The target was a DUF6984 domain-containing protein from Burkholderiaceae, with the sequence MIQILAEERKKLLRRMGELGNFPSIKLVLDENLIVEDLNDGGMGSFKIILPLEYQGKNTGQSAIDVVSEDVDGVMLIASLFLNERGFPCEVDIWKVDFSTLVRLPTTWELANFPRFPGSGTGENSC

The starting design was a minibinder of 65 residues, with the sequence MSEEEKEKLLEIMEEEFKKNKFSKEEQEEIIDLYERYLKKRKNPTFGQGYKALMLIVNYVKKKRQ

The two are predicted to dock like this:
Amino acid sequence: MIQILAEERKKLLRRMGELGNFPSIKLVLDENLIVEDLNDGGMGSFKIILPLEYQGKNTGQSAIDVVSEDVDGVMLIASLFLNERGFPCEVDIWKVDFSTLVRLPTTWELANFPRFPGSGTGENSC
Amino acid sequence: MSEEEKEKLLEIMEEEFKKNKFSKEEQEEIIDLYERYLKKRKNPTFGQGYKALMLIVNYVKKKRQ
Repeated sequence: MIQILAEERKKLLRRMGELGNFPSIKLVLDENLIVEDLNDGGMGSFKIILPLEYQGKNTGQSAIDVVSEDVDGVMLIASLFLNERGFPCEVDIWKVDFSTLVRLPTTWELANFPRFPGSGTGENSC
Repeated sequence: MSEEEKEKLLEIMEEEFKKNKFSKEEQEEIIDLYERYLKKRKNPTFGQGYKALMLIVNYVKKKRQ
């Protein structure tokens, strides 16, 4: 579905730009952006259809991941994808149980996961 | 992610199964969700895979009654 960027999606993008220091997001959010829903089983992922001057190939790498919770208590992870020119082009939303999104939350924070014990050099105590 | 890294994540998954005493059904759910994550997220790094695995483990743990 092609549609205008809804306020809750705009808030998510703005939050990701703040947390990851992506000033390109603020620049494009001053526009009336068009988005296209992705066929991901209703989890809410979308592609951003940028003005021609900002368009570029999707890098395929997540620039930042943020977490929240759906109203059913299931965790949501949103991942921002930038194109080769550094502009936002896709937001992937993963609901951990793969069920359909009930309501996109308005608050998002950086993921704070337990780190793999060996990821820090010199960390091994055993 | 390399095959060695994929093998390491499977080892970590098995350790979590033992640590948390997940039932067979819970183990199967974790495996299924993790495999679906790998298909959804193209070419995750080891760190991304680990984070996802632990999120899935914690989800199943919290859902346990």

The site lay across the target's strands and the loops beside them. The strands presented a nonpolar surface of M75, I77 and W94, with the acidic D65 and D92 nearby. One target loop supplied V96, D97 and F98, and another ran from A111 to P117 and included the aromatic F113 and F116. The binder approached with three helices: the first touched the target's F116, the second lay against W94 and F98, and the third stretched across the strands and both loops.

All structures and effects on binding described here came from computation, and none was measured. Each candidate was built from, and compared with, the best design up to that point, called the reference. Its mutations were carried forward only if it improved on that reference.

R41K/L55Y was predicted to be binding-neutral. In the binder's loop after helix 2, K41 formed a salt bridge with the target's D92, which arginine had only grazed. On helix 3, Y55 kept leucine's contacts with the target's I77, W94 and F113, gave up M75, reached A111 and hydrogen-bonded to D65. The binder shifted, however, and its K40 lost salt bridges to the target's D40 and D92. Gains and losses appeared to cancel.

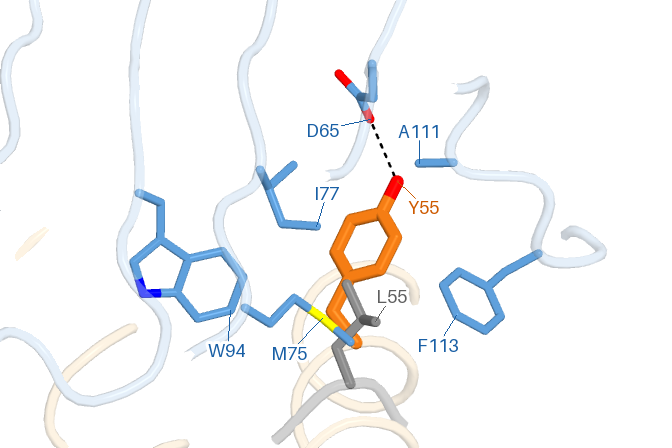
The L55Y mutation near the target's D65, M75, I77, W94 and F113, with the old side chain in gray, the new one in orange and target residues in blue. The close-ups each come from a single predicted structure, whose polar contacts are dashed; only those that persist from model to model count as bonds in the text.

Provided L33E/L55V was present, the binder's hold on the target was expected to loosen. On helix 2, L33 had rested against the target's D97 and F98, whereas glutamate touched only F98 and brought a negative charge near an acidic residue. The shorter V55 no longer reached the target's M75. Either charge repulsion or thinner nonpolar packing could have been responsible.

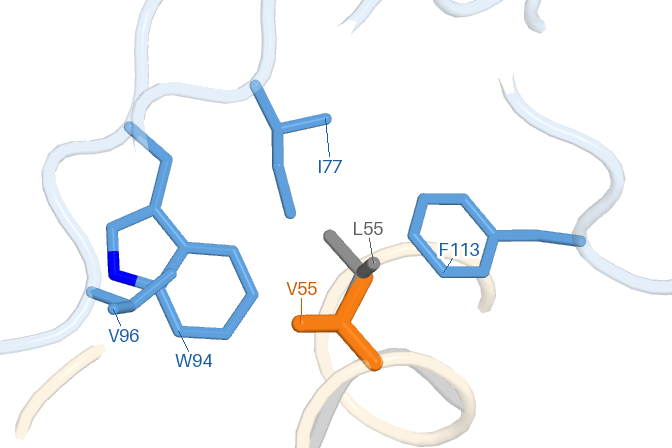
L55V near the target's I77, W94, V96 and F113, with the old binder superimposed on the new pose.

After Y50E/L55K, the predicted affinity for the target was much lower. No reliable binding arrangement emerged, so the new contacts could not be read. Both positions lay on helix 3, where Y50 had met the target's R115 and F116, and L55 had sat among M75, I77, W94 and F113. Burying a charge in such a nonpolar patch costs hydration, a plausible but unproven cause.

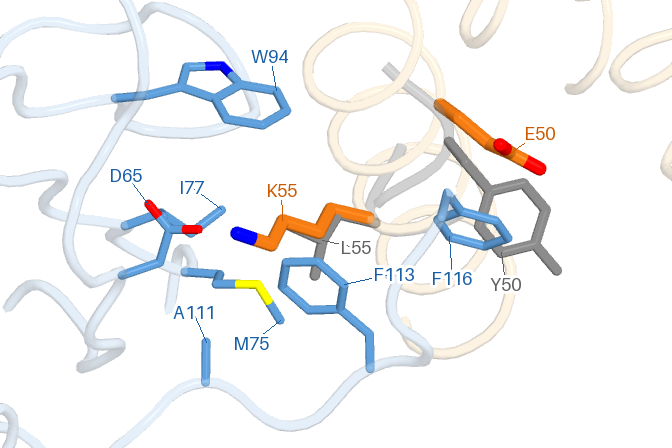
L55K and Y50E, with the target's M75, I77, W94, F113 and F116 among the residues drawn.

R36F/Y50W was a predicted loss for binding. F36 on helix 2 touched the target's F98, as arginine had, while W50 spread along the target loop from F113 to P117. The binder moved, and its K8 and I12 lost the target's F116 while its L33 lost F98. The larger ring may have won its local contacts at the expense of the overall fit.

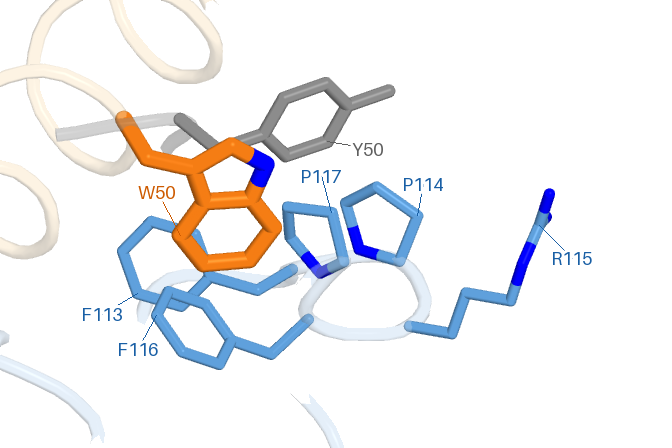
Y50W beside the target loop from F113 to P117.

With Y37F/A52S present, the binder's hold was expected to stay about the same. Position 37 on helix 2 and position 52 on helix 3 both touched the target's W94 before and after. The tyrosine hydroxyl thus seemed dispensable, and serine seemed small enough to stand in for alanine. The starting design remained the reference.

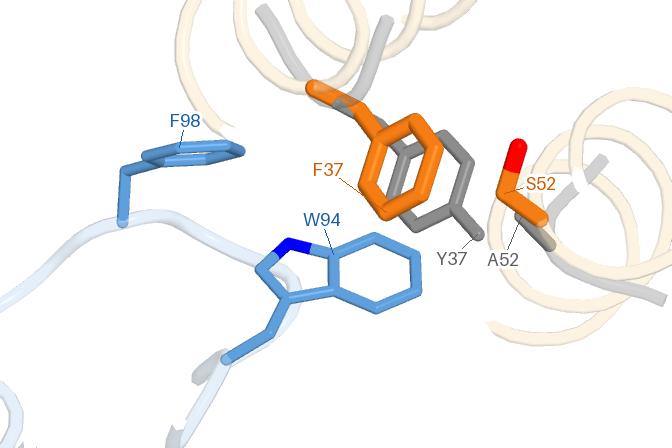
Y37F and A52S with the target's W94 and F98.

After R41H, the predicted affinity was higher. Arginine at this loop position had only brushed the target's S79 and D92, but histidine hydrogen-bonded to D92 and lay against W94. A compact ring with polar nitrogens can serve a carboxylate and an aromatic neighbor at once, which probably explained the benefit. Elsewhere, the binder's Y37, K51 and L55 gained the target's F98, D65 and P114, respectively, while its K62 lost a salt bridge to E69. This candidate became the reference.

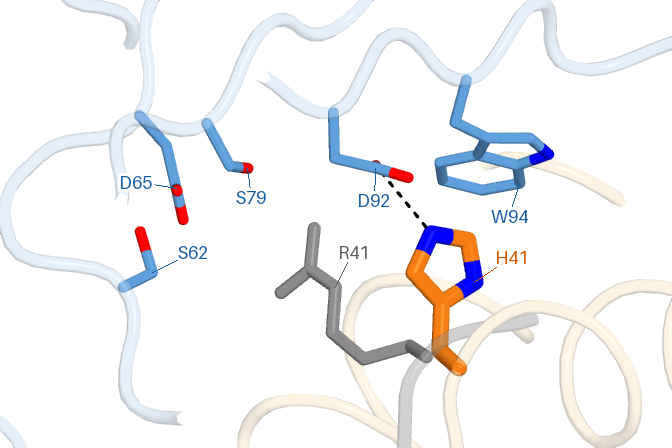
R41H among the target's S62, D65, S79, D92 and W94.

Y50H/Y59H was a predicted gain for binding. H50 made no consistent contact where tyrosine had touched the target's P114, R115 and F116. Farther along helix 3, H59 kept contact with the target's V96 and D97 and added V74, though tyrosine's hydrogen bond to D97 was gone. Binder residues 8, 12 and 46 left the target's F116, while Y37 reached it, H41 reached P117 and Q48 hydrogen-bonded to the backbone of R115. The smaller rings may have let the surfaces settle differently, but neither could be credited alone. Both were carried forward.

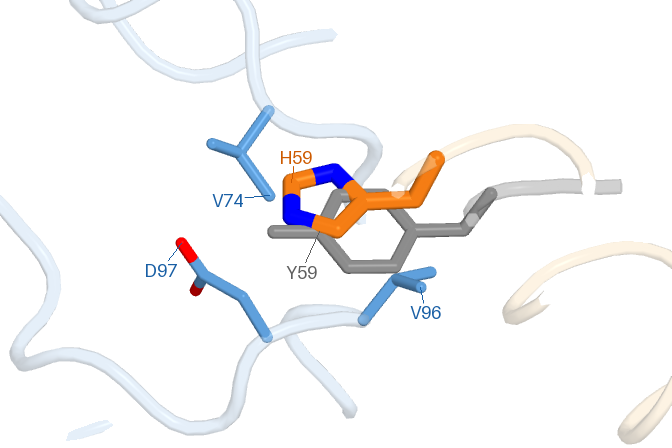
Y59H beside the target's V74, V96 and D97.

Provided K40R/K51I was present, the modelled grip on the target was essentially unchanged. On helix 2, R40 preserved lysine's salt bridges to the target's D40 and D92 and its packing against M43, W94 and F98, as befitted another long, positive side chain. On helix 3, I51 added the target's A111 and N112 to lysine's contact with F113. The binder shifted, its Y37 losing F98 and F116 and its H41 losing P117, which may have offset the additions.

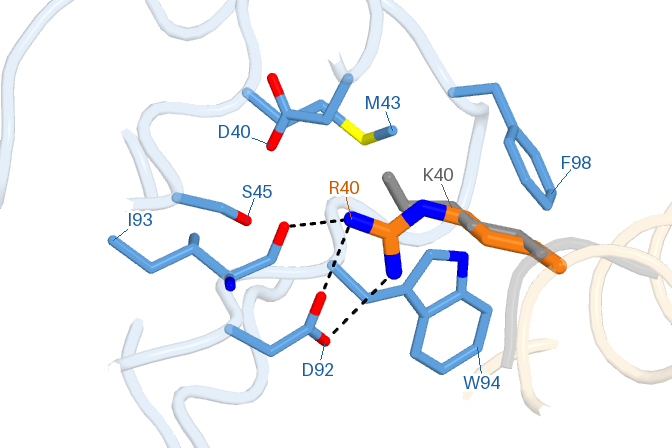
K40R near the target's D40, M43, D92, W94 and F98, with the old binder overlaid on the new pose.

After F46Y, the predicted affinity was about the same. In the reference, this phenylalanine on helix 3 had no lasting target contact, whereas tyrosine lay against the target's R115, F116 and P117. The binder's E4, E5 and K8 also met F116, but its Y37 and H41 lost their contacts with that loop, and Y37 left F98. The mutation seemed to trade one way of holding the loop for another, and it was not kept.

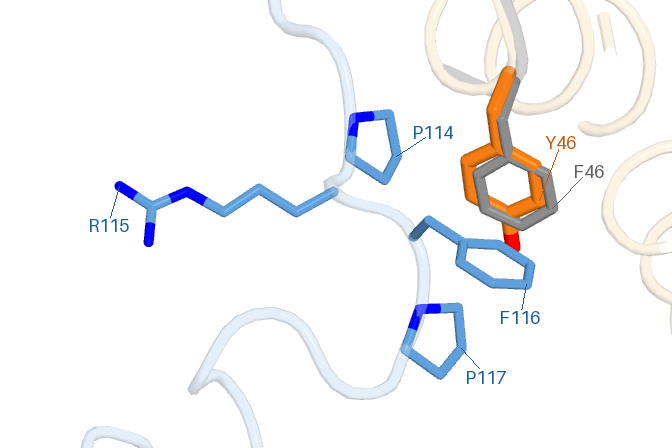
F46Y beside the target's P114 to P117, with the old binder superimposed on the new pose.

L33H/Y37R was predicted to be a large loss for binding, and it yielded no dependable pose. The two helix 2 residues had covered the target's D97, F98, W94 and F116, a largely aromatic surface. Replacing leucine and tyrosine with more polar side chains probably removed packing on which that helix relied.

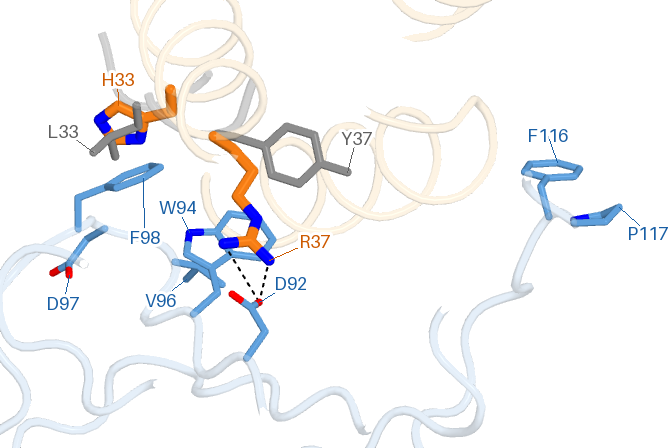
Y37R and L33H, with the target's W94, D97, F98 and F116 among the residues drawn.

Provided K8Y/F46Y/K51Y was present, the binder's hold was expected to tighten. On helix 1, Y8 met the target's F116 and P117, where lysine had made no stable contact, and Y46 again lay along R115, F116 and P117. Y51 extended beyond the target's F113 to I77, A111 and N112. The pose shifted, with the binder's Q48 hydrogen-bonding to the target's D65 and its Y37 and H41 giving up the same contacts as with F46Y alone.

Aromatic rings pack well against phenylalanine and proline, and these tyrosines flanked a loop containing both. Since F46Y alone had been neutral, the gain presumably needed Y8, Y51 or the combination. All three entered the new reference.

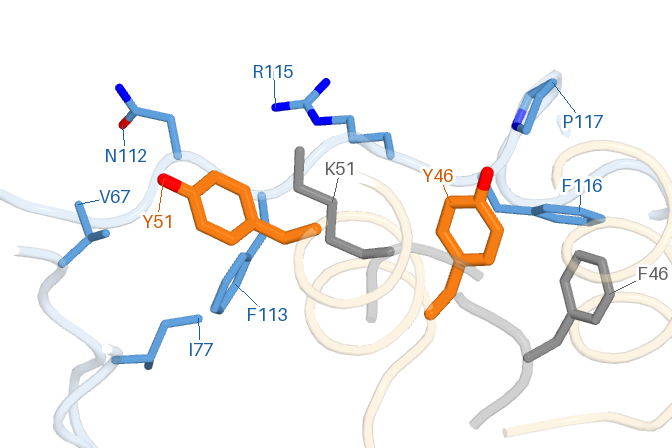
K51Y and F46Y near the target's I77, N112, F113, R115, F116 and P117.

After R36L/Y46H/I56L, the predicted affinity was far lower. H46 retained the target's F116 but lost R115 and P117. L36 still touched the target's F98, although the binder's L33 no longer did, and L56 on helix 3 kept isoleucine's partners, W94 and V96. Reduced coverage of both loops may have contributed, but the contacts did not fully explain so large a drop.

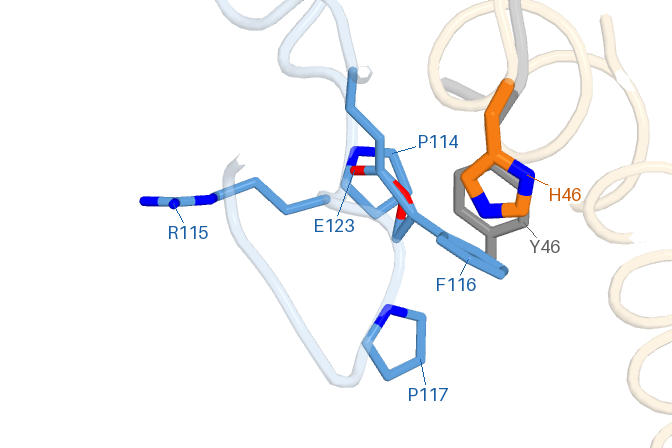
Y46H with the target's P114, R115, F116, P117 and E123.

R36A/Y46I/L55I was a severe predicted loss for binding. A36 still touched the target's F98, but I46 fell away from R115, F116 and P117, and I55 exchanged M75 for W94 and F113. As the binder moved, its E4 and E5 lost the target's F116 and its Y8 lost P117. The weakened clasp on that loop was a likely cause, though the other two mutations could have shared the cost.

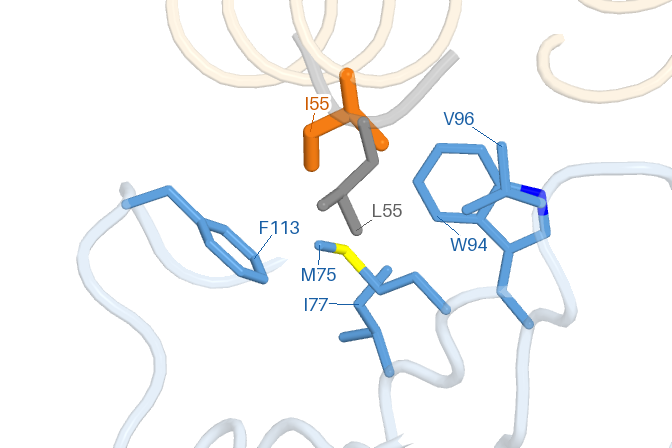
L55I among the target's M75, I77, W94, V96 and F113.

With Y8R/Y46F/Y51L present, the hold on the target was expected to slacken. R8 only skimmed the target's F116, F46 kept F116 without R115 or P117, and L51 kept I77 and F113 without A111 or N112. Each replacement covered less of the loop than tyrosine had, suggesting that the reach of those side chains mattered as well as their nonpolar surface.

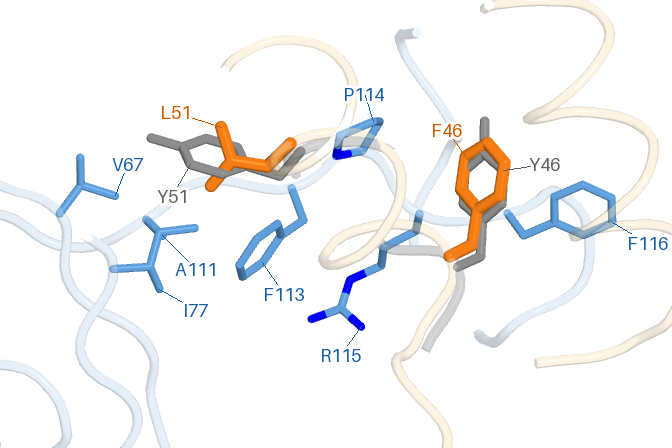
Y51L and Y46F near the target's I77, A111, F113, R115 and F116.

After Y8Q/Y51F, the computed affinity was lower. Q8 touched the target's F116 but not P117, while F51 kept all of tyrosine's partners and added the target's V67. The contacts therefore pointed toward the missing ring at position 8, although a role for the hydroxyl of Y51 could not be excluded.

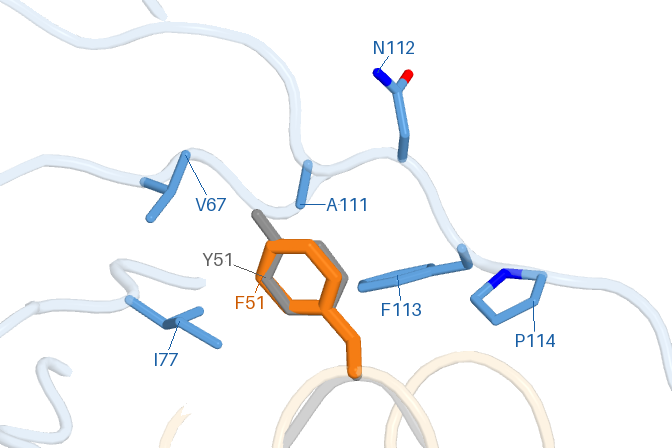
Y51F among the target's V67, I77, A111, N112, F113 and P114.

Y8W/K40Y/I56F was predicted to be a major loss for binding. W8 and F56 kept their predecessors' target partners, F116 and P117 for the former and W94 and V96 for the latter. Y40 preserved lysine's packing but replaced the salt bridge to the target's D92 with hydrogen bonds to D92 and the backbone of I93. The binder's H41 and Q48 lost their hydrogen bonds to D92 and D65. The missing charge, or crowding by three larger side chains, may have disturbed these polar contacts.

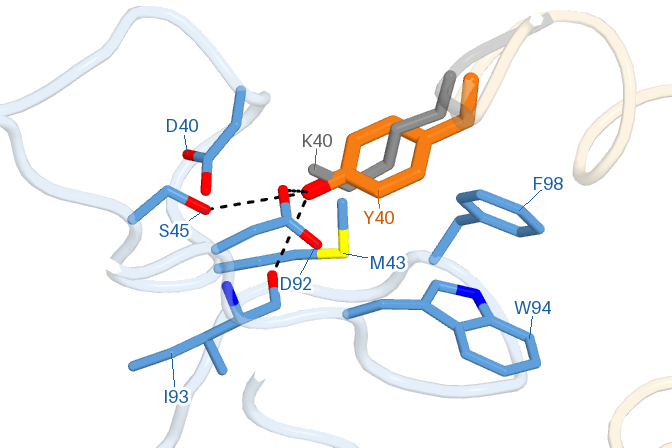
K40Y near the target's D40, M43, D92, I93, W94 and F98.

Provided E5M/K40M/Q48T was present, the binder's hold was predicted to loosen. M5 on helix 1 touched the target's F116, as glutamate had. M40 kept only the target's M43, losing W94, F98 and the D92 salt bridge, and the binder's H41 also let go of D92. On helix 3, the shorter T48 retained the target's F113 but not the hydrogen bond to D65. Leaving both aspartates without these partners was the likeliest explanation.

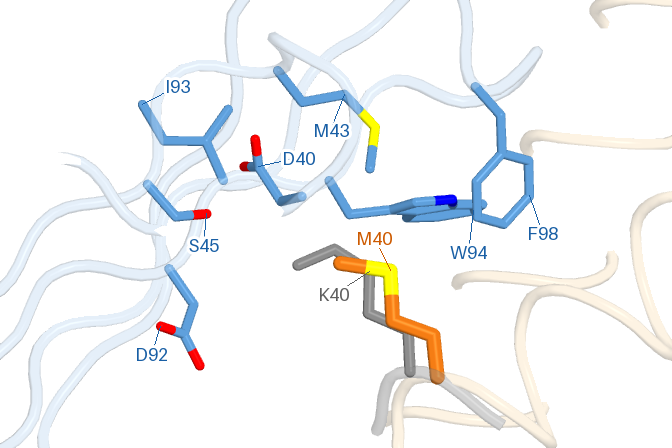
K40M near the target's D40, M43, D92, W94 and F98.

After E4D/R36L/A52L, the predicted affinity was much lower. D4 on helix 1, L36 and L52 still touched the target's F116, F98 and W94, respectively. However, the binder's K40 and H41 both lost the target's D92, and its L33 lost F98. Leucine at position 52, where alanine and serine had fitted, may have wedged the binder away from W94. R36L had also appeared in an earlier unfavorable candidate and could equally have contributed.

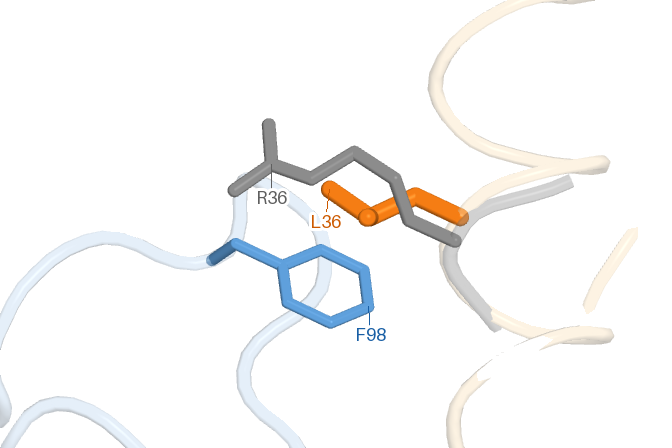
R36L beside the target's F98.

G47S/K62M was a large predicted loss for binding. On helix 3, glycine had only grazed the target's F113 and P114, whereas serine pressed against F113 and hydrogen-bonded to the backbone of P114. M62 made no persistent contact, and lysine had scarcely reached the target's G73. The contacts did not explain the loss, although position 47 may have had too little room for a side chain.

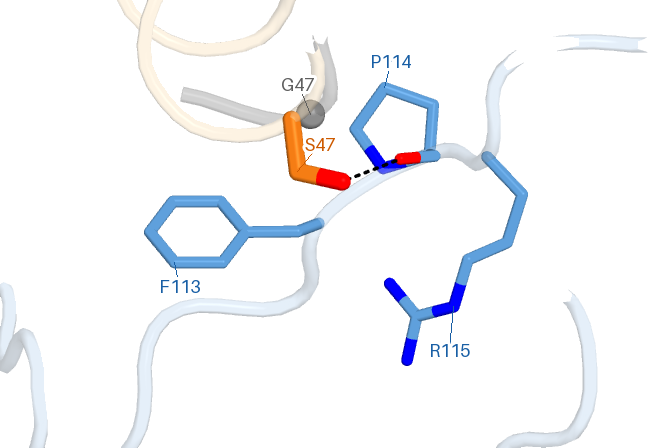
G47S beside the target's F113, P114 and R115.

The best design overall was the reference established by K8Y/F46Y/K51Y, which also carried R41H and Y50H/Y59H. It was predicted to bind far better than the starting design, and its interface was modelled with confidence. Its sequence was MSEEEKEYLLEIMEEEFKKNKFSKEEQEEIIDLYERYLKKHKNPTYGQGHYALMLIVNHVKKKRQ

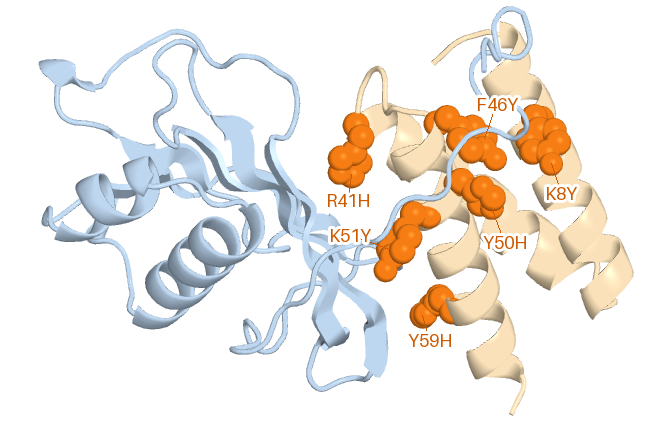
The whole final complex, with the target in pale blue, the binder in pale orange and the side chains that differ from the start as orange spheres.

The predictions favored a binder that combined nonpolar coverage with well-placed polar partners for the target's aspartates. Tyrosines at binder positions 8, 46 and 51 together held the target loop from A111 to P117. Leucine at 55 covered the target's M75, I77 and V96, with isoleucine at 56, a small residue at 52 and an aromatic ring at 37 around W94, and L33 and R36 against F98. The target's D92 was best served by a long, positive side chain at binder position 40 and histidine at 41, and its D65 by glutamine at 48. Histidines at 50 and 59 were favored as a pair.

The predictions disfavored candidates that put charges at binder positions 33, 37 or 55, removed the charge at 40, added bulk at 47, 50 or 52, or reduced the reach of the three tyrosines. Most of these mutations came in combination, so their individual costs remained uncertain. Extra contacts at one position were often not enough, and the weaker modelled designs repeatedly gave up the target's D92 or part of their hold on F116 and P117.